Substitutions in a minibinder against Volvox lipoyl(octanoyl) transferase

The target was lipoyl(octanoyl) transferase from Volvox: MLRSLRVINLASTLTHYTAGLRLQDSVVEERRQGLVDDTLILLQHYPVYTLGKRGSLSDFRTPQKLIKTGAEICSVPRGGELTFHGPGQLVAYPIIGVKQAGLGARAYVEGLEDSIIGCLANYGINARGRVPGATGVWVGERKIAAIGVRISHGVR

The starting binder was: MKKFKKLDKRFYELYFGKNGILVFDVAVNIPLILELAKEKKIKPKKVKPYVFTFPADESDEEKFLYILKAIRYAVMQQVQEYLEEEE

In silico complex, binder last:
């Protein structure tokens, strides 16, 4: 029996970060209840800076410039540094159920890095991943893809 | 990649008998891809809409491979759309 991968594709428009977060939370709950299978959300955000649990406005060097840009500032329930999203950045939120004998989170991140590197090779772009302390996909010193992960329900 | 690394033993013991849910955030700079591709004079391949299917009994690892493929196609599709918008 075949099933289709559930894809929620909003990438042709912009989505406020908080609306995207609410959509993620809704999908997580549906997945936890077994109402849906693994889901991929695709979108772009209006300009936003996100702050992890230990982040603060002091991490942003120029608070007045932040206000003038009109970007939103959102606290998020995960660790991590100040992060920016905005138009032109394709954002994907894979939301997957993990069984007891599944992969560790690092292996999933490396798989994402590898897949994006393979995609970039189609454009003649030599990129690197699996860089200790620098998660993501890099071309020279530029990060062309950012990757983060959090665990829901399995941690608490 | 042929296989993912084995789940950390302590993580497995903490979640034994329970479902865990991983949420990833992947952000790809599409204009930068297009910029670099133009420097190489490589035309983006045309991408058709695709519905990804998998057997209902696939392992978590195998289902994730379909998700990786779907992300790859979404990136390629977005590059194509940005290129068409430039015209």
């Amino acid at each position: 029996m075949l099933r289709s991968l559930r894809v929620i594709n909003l990438a042709s428009t912009l989505t406020h970060y908080t609306a995207g977060l609410r959509l993620q939370d809704s999908v997580v709950e549906e997945r936890r209840q077994g109402l849906v299978d693994d889901t991929l959300i695709l979108l772009q955000h209006y300009p936003v800076y996100t702050l992890g649990k230990r982040g603060s406005l002091s991490d942003f060097r120029t608070p007045q410039k932040l206000i003038k840009t009109g970007a939103e500032i959102c606290s998020v329930p995960r660790g991590g540094e100040l992060t920016f999203h905005g138009p032109g950045q394709l954002v994907a939120y894979p939301i997957i159920g993990v069984k007891q004998a599944g992969l560790g989170a690092r292996a999933y991140v490396e798989g994402l890095e590898d897949s994006i590197i393979g995609c970039l090779a189609n454009y003649g772009i030599n990129a690197r991943g699996r860089v200790p302390g620098a998660t993501g996909v890099w071309v020279g010193e530029r990060k062309i893809a950012a990757i983060g992960v959090r665990i829901s329900h399995g941690v608490r | 990649m042929k296989k993912f690394k084995k789940l950390d033993k302590r993580f497995y013991e903490l979640y034994f008998g329970k479902n865990g849910i991983l949420v990833f955030d992947v952000a790809v700079n599409i204009p930068l891809i297009l910029e670099l591709a133009k420097e190489k004079k490589i035309k983006p391949k045309k991408v058709k809409p695709y519905v990804f299917t998998f057997p209902a009994d696939e392992s978590d690892e195998e289902k994730f491979l379909y998700i990786l493929k779907a992300i790859r196609y979404a990136v390629m599709q977005q590059v194509q759309e940005y290129l068409e918008e430039e015209e």

Every structure and binding outcome described here was predicted by computation rather than measured.

Trial 1. As a result of G20Y/V26F, predicted affinity decreased. Both positions lay in the binder's first strand and kept their backbone hydrogen bonds. Y20 gained contact with target I151, while F26 traded target L112 for A92, I116 and I147. The rings may have been too bulky despite touching more of the target, though neither was tested alone. The template, meaning the best design so far, remained the starting binder.

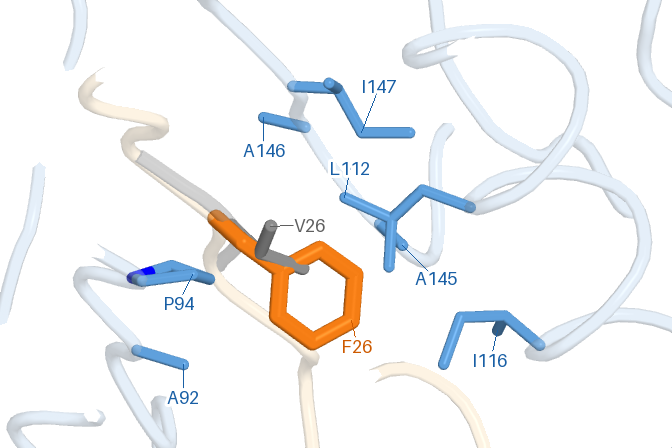
V26F near target A92, L112, I116 and I147, with the old side chain gray, the new one orange and the target's residues blue. Throughout, dashed lines are the polar contacts of just the one model drawn; the text counts only contacts that most of the models share.

Trial 2. We looked next at Y15P/D25N, and the predicted call was no real change in binding. In a binder loop, P15 reached target I151, where tyrosine had made no lasting contact. On the first strand, N25 still lay against target Y93 and G148 and kept the backbone pairing, but lost aspartate's additional hydrogen bond to G148. Neither substitution was kept.

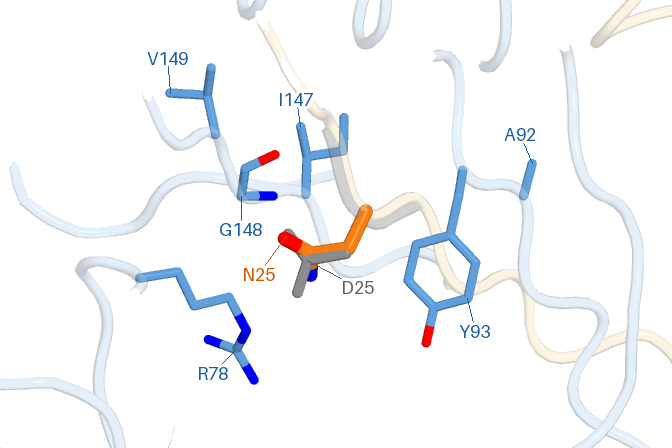
D25N beside target R78, Y93 and G148.

Trial 3. After F16P/T53S, the binder was predicted to hold the target about as tightly as the template did. Loop residue F16 had only grazed target Q100, so proline had little to lose. On the second strand, S53 exchanged threonine's packing against target R3 and S4 for contact with L2 and a hydrogen bond to S4, apparently an even trade. The template stood.

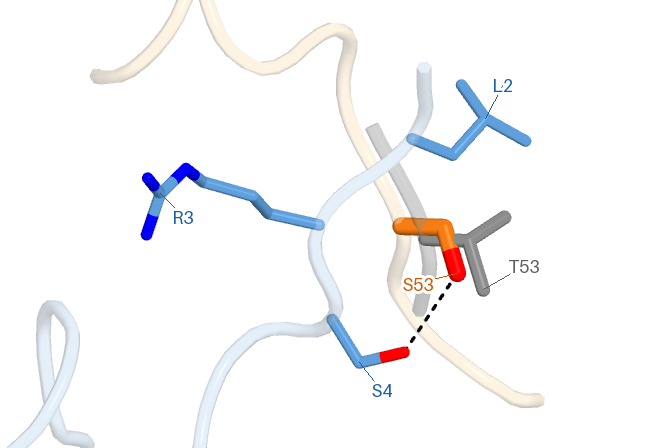
T53S alongside target L2, R3 and S4.

Trial 4. From what the model said, I33D/F54Y likely diminished binding greatly. In the first helix, I33 had nestled among target L120, Y123, I125 and I144. Aspartate kept only I144 and formed a salt bridge with target R142, which binder E35 lost. On the second strand, Y54 added contact with target L5 and a hydrogen bond to D38. Placing a charge in a hydrophobic patch seemed the likelier cause, and the pair was dropped.

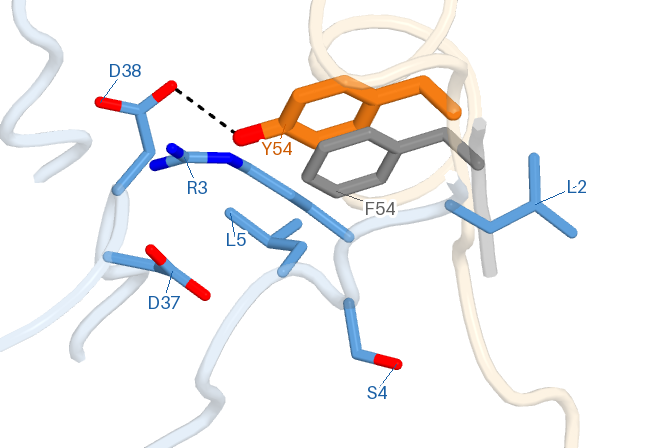
F54Y among target R3, L5, D37 and D38.

Trial 5. Given Y15K/Y82L, predicted binding rose. Loop residue K15 merely brushed target I151 and H153. In the second helix, L82 gave up tyrosine's hydrogen bonds to target Q44 and G88 and found no stable partner. Elsewhere, binder F16 gained target G104 and A105, and binder I71 gained target A92. The substituted residues' own contacts did not explain the improvement. This design became the template.

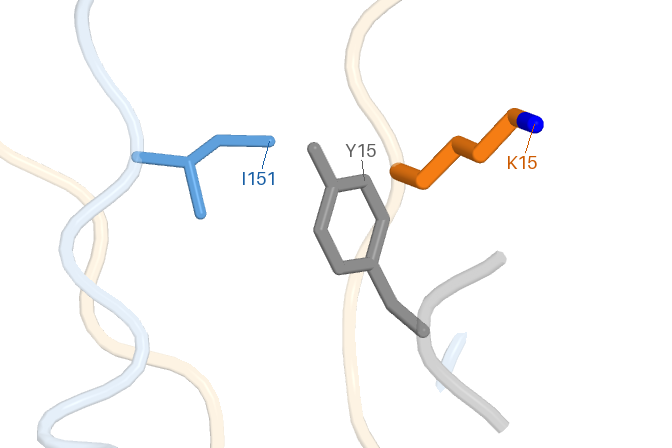
Y15K near target I151, with the old binder superimposed on the new pose.

Trial 6. With K5E/D25N, computed affinity held. Loop residue K5 had made only glancing contact with target R106, and glutamate made none that lasted. In this template, binder D25 formed a salt bridge with target R78; asparagine lost it but preserved the packing and backbone pairing. With D25N now tolerated in two different pairs, that charge looked dispensable. The template was unchanged.

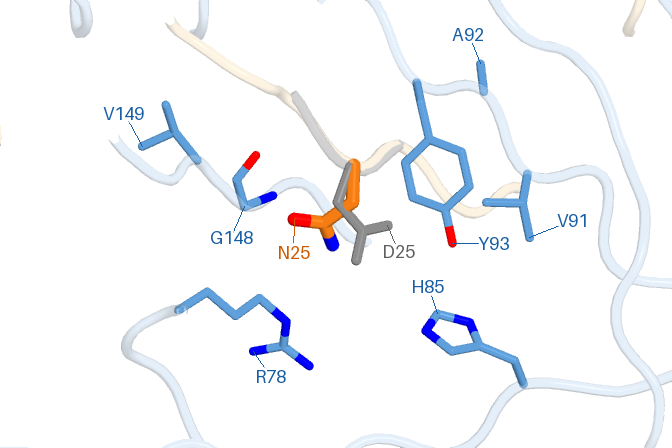
D25N with target R78, H85, Y93 and G148 around it.

Trial 7. For F16W/D60E, the prediction was essentially no effect on binding. Binder F16 had rested against target V98, L103, G104, A105 and I151, whereas tryptophan lay against V155. In the second helix, D60 had skimmed target G97 to K99, and the longer glutamate came near the like-charged target D38. These changes looked unfavorable, so the contacts did not account for the result. Neither was adopted.

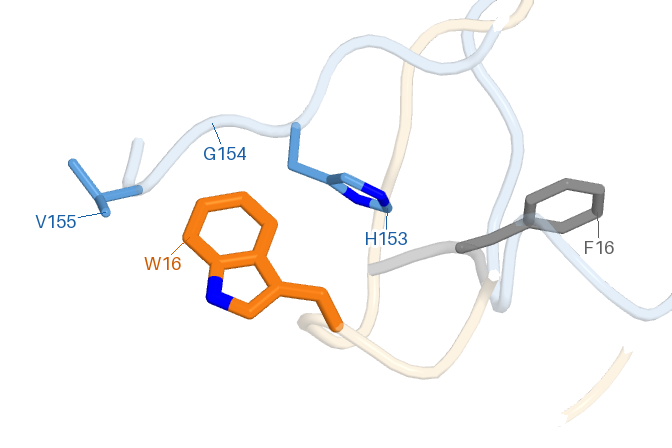
F16W near target H153, G154 and V155, with the old binder overlaid on the new pose.

Trial 8. After P31D/V51T, the modelled binder held the target more loosely than the template did. D31 kept proline's contact with target G88 and added a backbone hydrogen bond, while loop position 51 stayed marginal to target S4. Farther off, the second helix lost a salt bridge to target D37 and packing against I96 and L40. Proline may have helped set the start of the first helix, but its role was not isolated. Both substitutions were discarded.

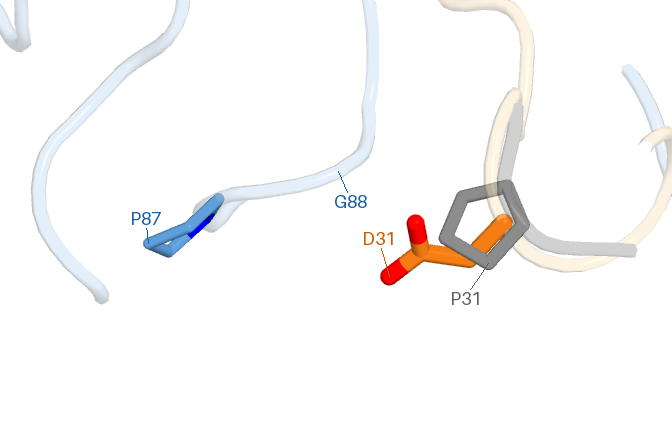
P31D next to target P87 and G88.

Trial 9. According to the model, N19D/L22Y/A27G likely had no effect on binding. All three lay in the first strand. D19 turned a faint contact into packing against target K99 and a hydrogen bond to the Q100 backbone. Y22 lost leucine's contact with target Y108, and G27, lacking a methyl group, lost target Q89. Backbone pairing survived, and the gains and losses may have cancelled. The template stayed.

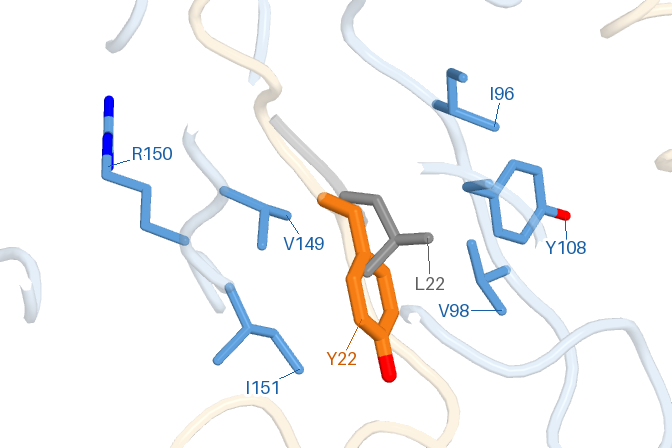
L22Y among target I96, V98, Y108 and I151.

Trial 10. Given G20F/A27N, expected binding stayed level. F20 added contact with target I151. N27 kept alanine's contact with target Q89, reached H85, and hydrogen-bonded to Q89 and the F84 backbone. Meanwhile, binder L14 and F16 lost target A105. Nothing was carried forward, but tolerance of a ring at position 20 suggested that V26F had been the larger problem in trial 1.

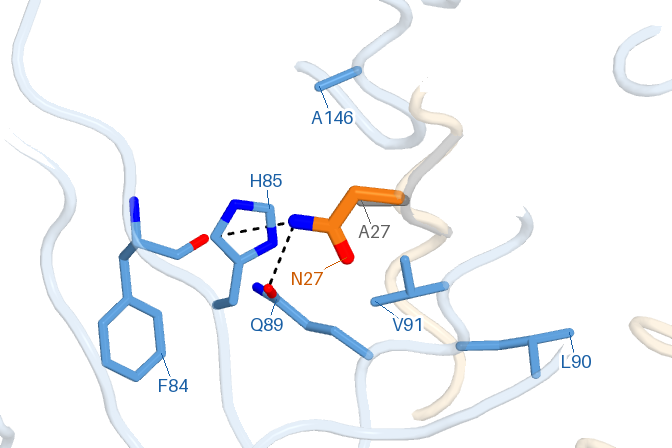
A27N beside target F84, H85, Q89 and A146.

Trial 11. Following F16M/L32V, predicted affinity held steady. Methionine surrendered the loop's phenylalanine contacts and only grazed target Q100. In the first helix, the shorter V32 kept target I144 but no longer reached R142. The lost contacts therefore seemed to contribute little. The template was retained.

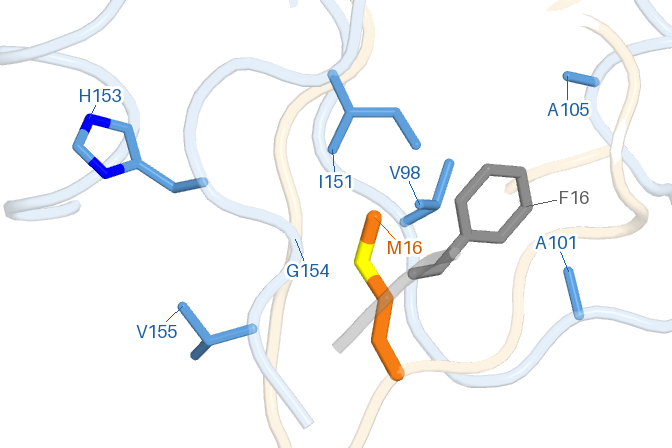
F16M in the vicinity of target V98, A105 and I151.

Trial 12. We then looked at V23Y/F24W, where the predicted call was reduced binding. In the middle of the first strand, Y23 kept target I95 and R150 and added target V28. Binder F24 had filled a hydrophobic pocket formed by target P94, I96, Y108, V109, L112 and V149, of which tryptophan retained only P94 and V149. The larger ring probably fitted poorly, although Y23 could have contributed. The pair was set aside.

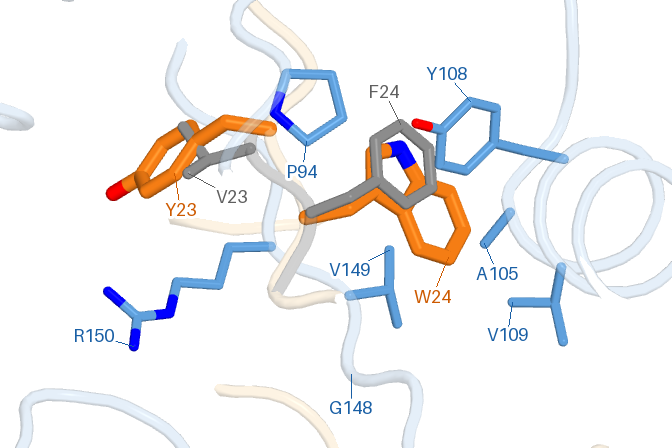
V23Y/F24W with target P94, Y108, V109, V149 and R150.

Trial 13. After K5L/I21V/F24R, the binder was expected to grip the target more loosely than the template did. Binder L5 lost lysine's faint contact with target R106. On the first strand, V21 reached target R32 but lost its packing and backbone hydrogen bond with S152. R24 brought a charge into the hydrophobic pocket and lost target I96 and V109. Together with trial 12, this suggested that the pocket preferred phenylalanine's size and nonpolar character. None of the three was kept.

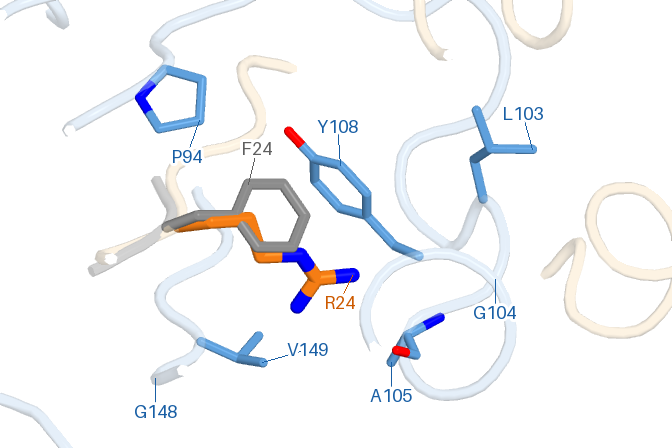
F24R among target P94, A105, Y108 and V149.

Trial 14. From what the model said, F16G/F54Y likely left binding as it was. Glycine replaced the loop's side-chain packing with a backbone hydrogen bond to target Q100. Y54 kept target R3 and L5, and its hydroxyl bonded to D37. The template did not change, but tolerance of F54Y here pointed further toward I33D as the cause of the large loss in trial 4.

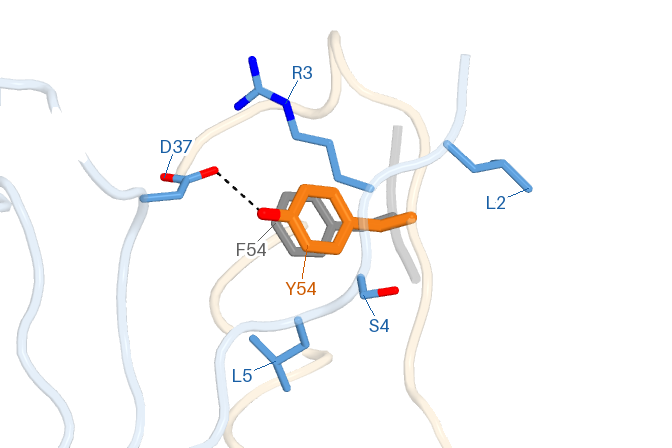
F54Y alongside target R3, L5 and D37.

Trial 15. Given K18N/Q78E, computed binding remained level. Loop position 18 went from brushing target Q100 to brushing V98. In the second helix, E78 leaned on target L90 as glutamine had, probably because the two side chains are nearly the same shape. Neither substitution was taken up.

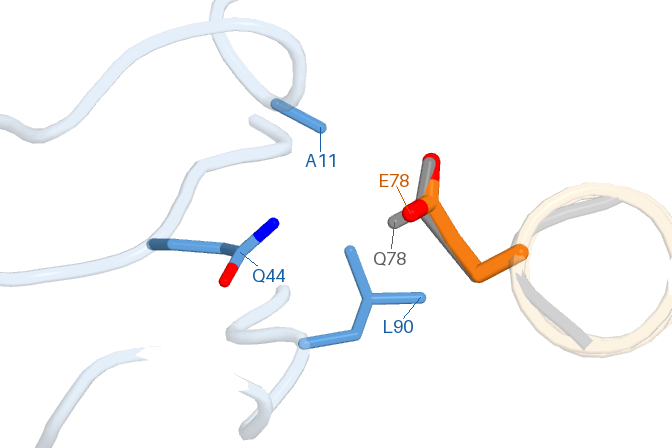
Q78E near target A11, Q44 and L90.

Trial 16. As a result of K2L/L7F/F52K, predicted affinity increased. All three were loop positions, and position 2 had no persistent contact before or after. F7 settled against target R106, as aromatic rings often do with arginine, whereas leucine had only skimmed target G133. K52 kept its backbone hydrogen bond to target L5 but lost the packing, which binder Y50 and Y66 now supplied. Either change could have helped, and all three substitutions entered the template.

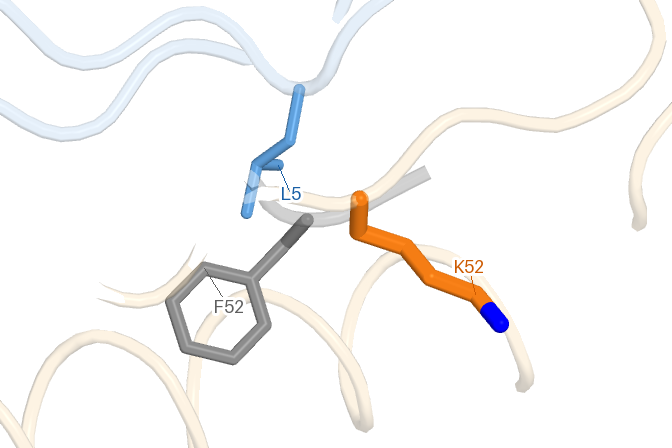
F52K beside target L5.

Trial 17. For K18E/E58D/K63I, the predicted call was sharply reduced binding. Loop residues E18 and D58 made only slight contact with target V98 and R3, respectively, and their predecessors had done little there. In the second helix, K63 had formed a salt bridge with target D37, despite lying near R31. Isoleucine instead touched target R3 and D38, whose charges it could not pair with. Losing the bridge was a plausible cause, though the binder also became more negative overall. The template stood.

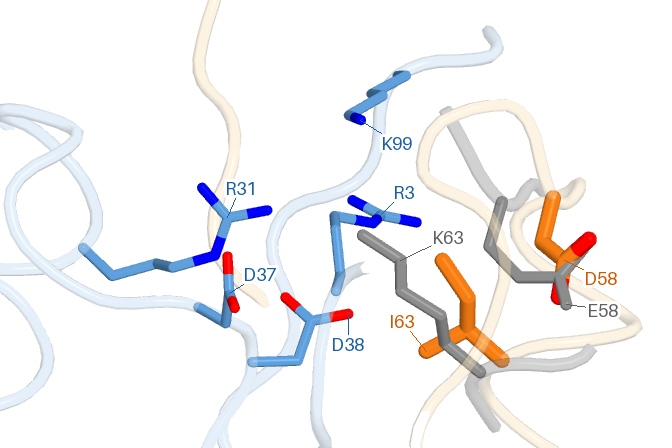
E58D/K63I with target R3, R31, D37 and D38.

The best design came from trial 16 and carried K2L/L7F/Y15K/F52K/Y82L. It was predicted to bind far better than the starting binder, with a confidently modelled interface.

Its sequence was: MLKFKKFDKRFYELKFGKNGILVFDVAVNIPLILELAKEKKIKPKKVKPYVKTFPADESDEEKFLYILKAIRYAVMQQVQELLEEEE

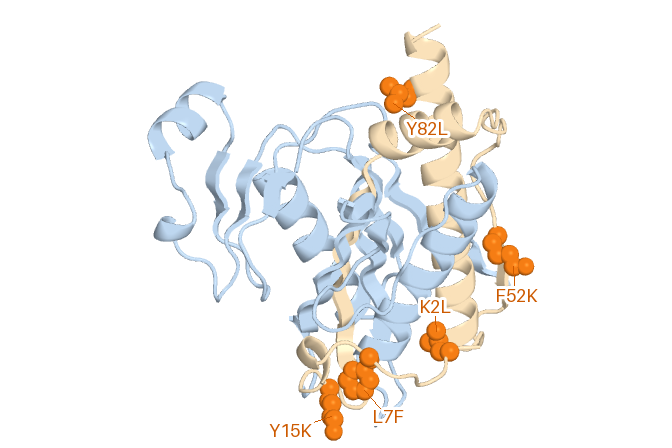
The whole final complex, with the target pale blue, the binder pale orange and the side chains that differ from the start as orange spheres.

What did this target want? The predictions favored a binder strand, from G20 to N29, paired by backbone hydrogen bonds with target L90 to V98 on one side and I144 to S152 on the other. Along it they favored isoleucine at 21, phenylalanine at 24 and a compact hydrophobic residue at 26. The first helix offered nonpolar I33 to the patch around target Y123. The second laid F64, I67, L68 and I71 on largely hydrophobic target surface, with a positive K63 beside target D37. Binder residues 52 to 56 paired with the target's N-terminal backbone.

The predicted gains came from the periphery, in sets that included an aromatic residue at binder position 7, lysines at 15 and 52, and leucine at 82. Binder positions 16, 25 and 27 appeared forgiving. The predictions disfavored designs with a charge at 24 or 33, extra bulk at 24 or 26, aspartate in place of P31, or isoleucine in place of K63. Because substitutions always came in groups, each of these single-position preferences remained an inference.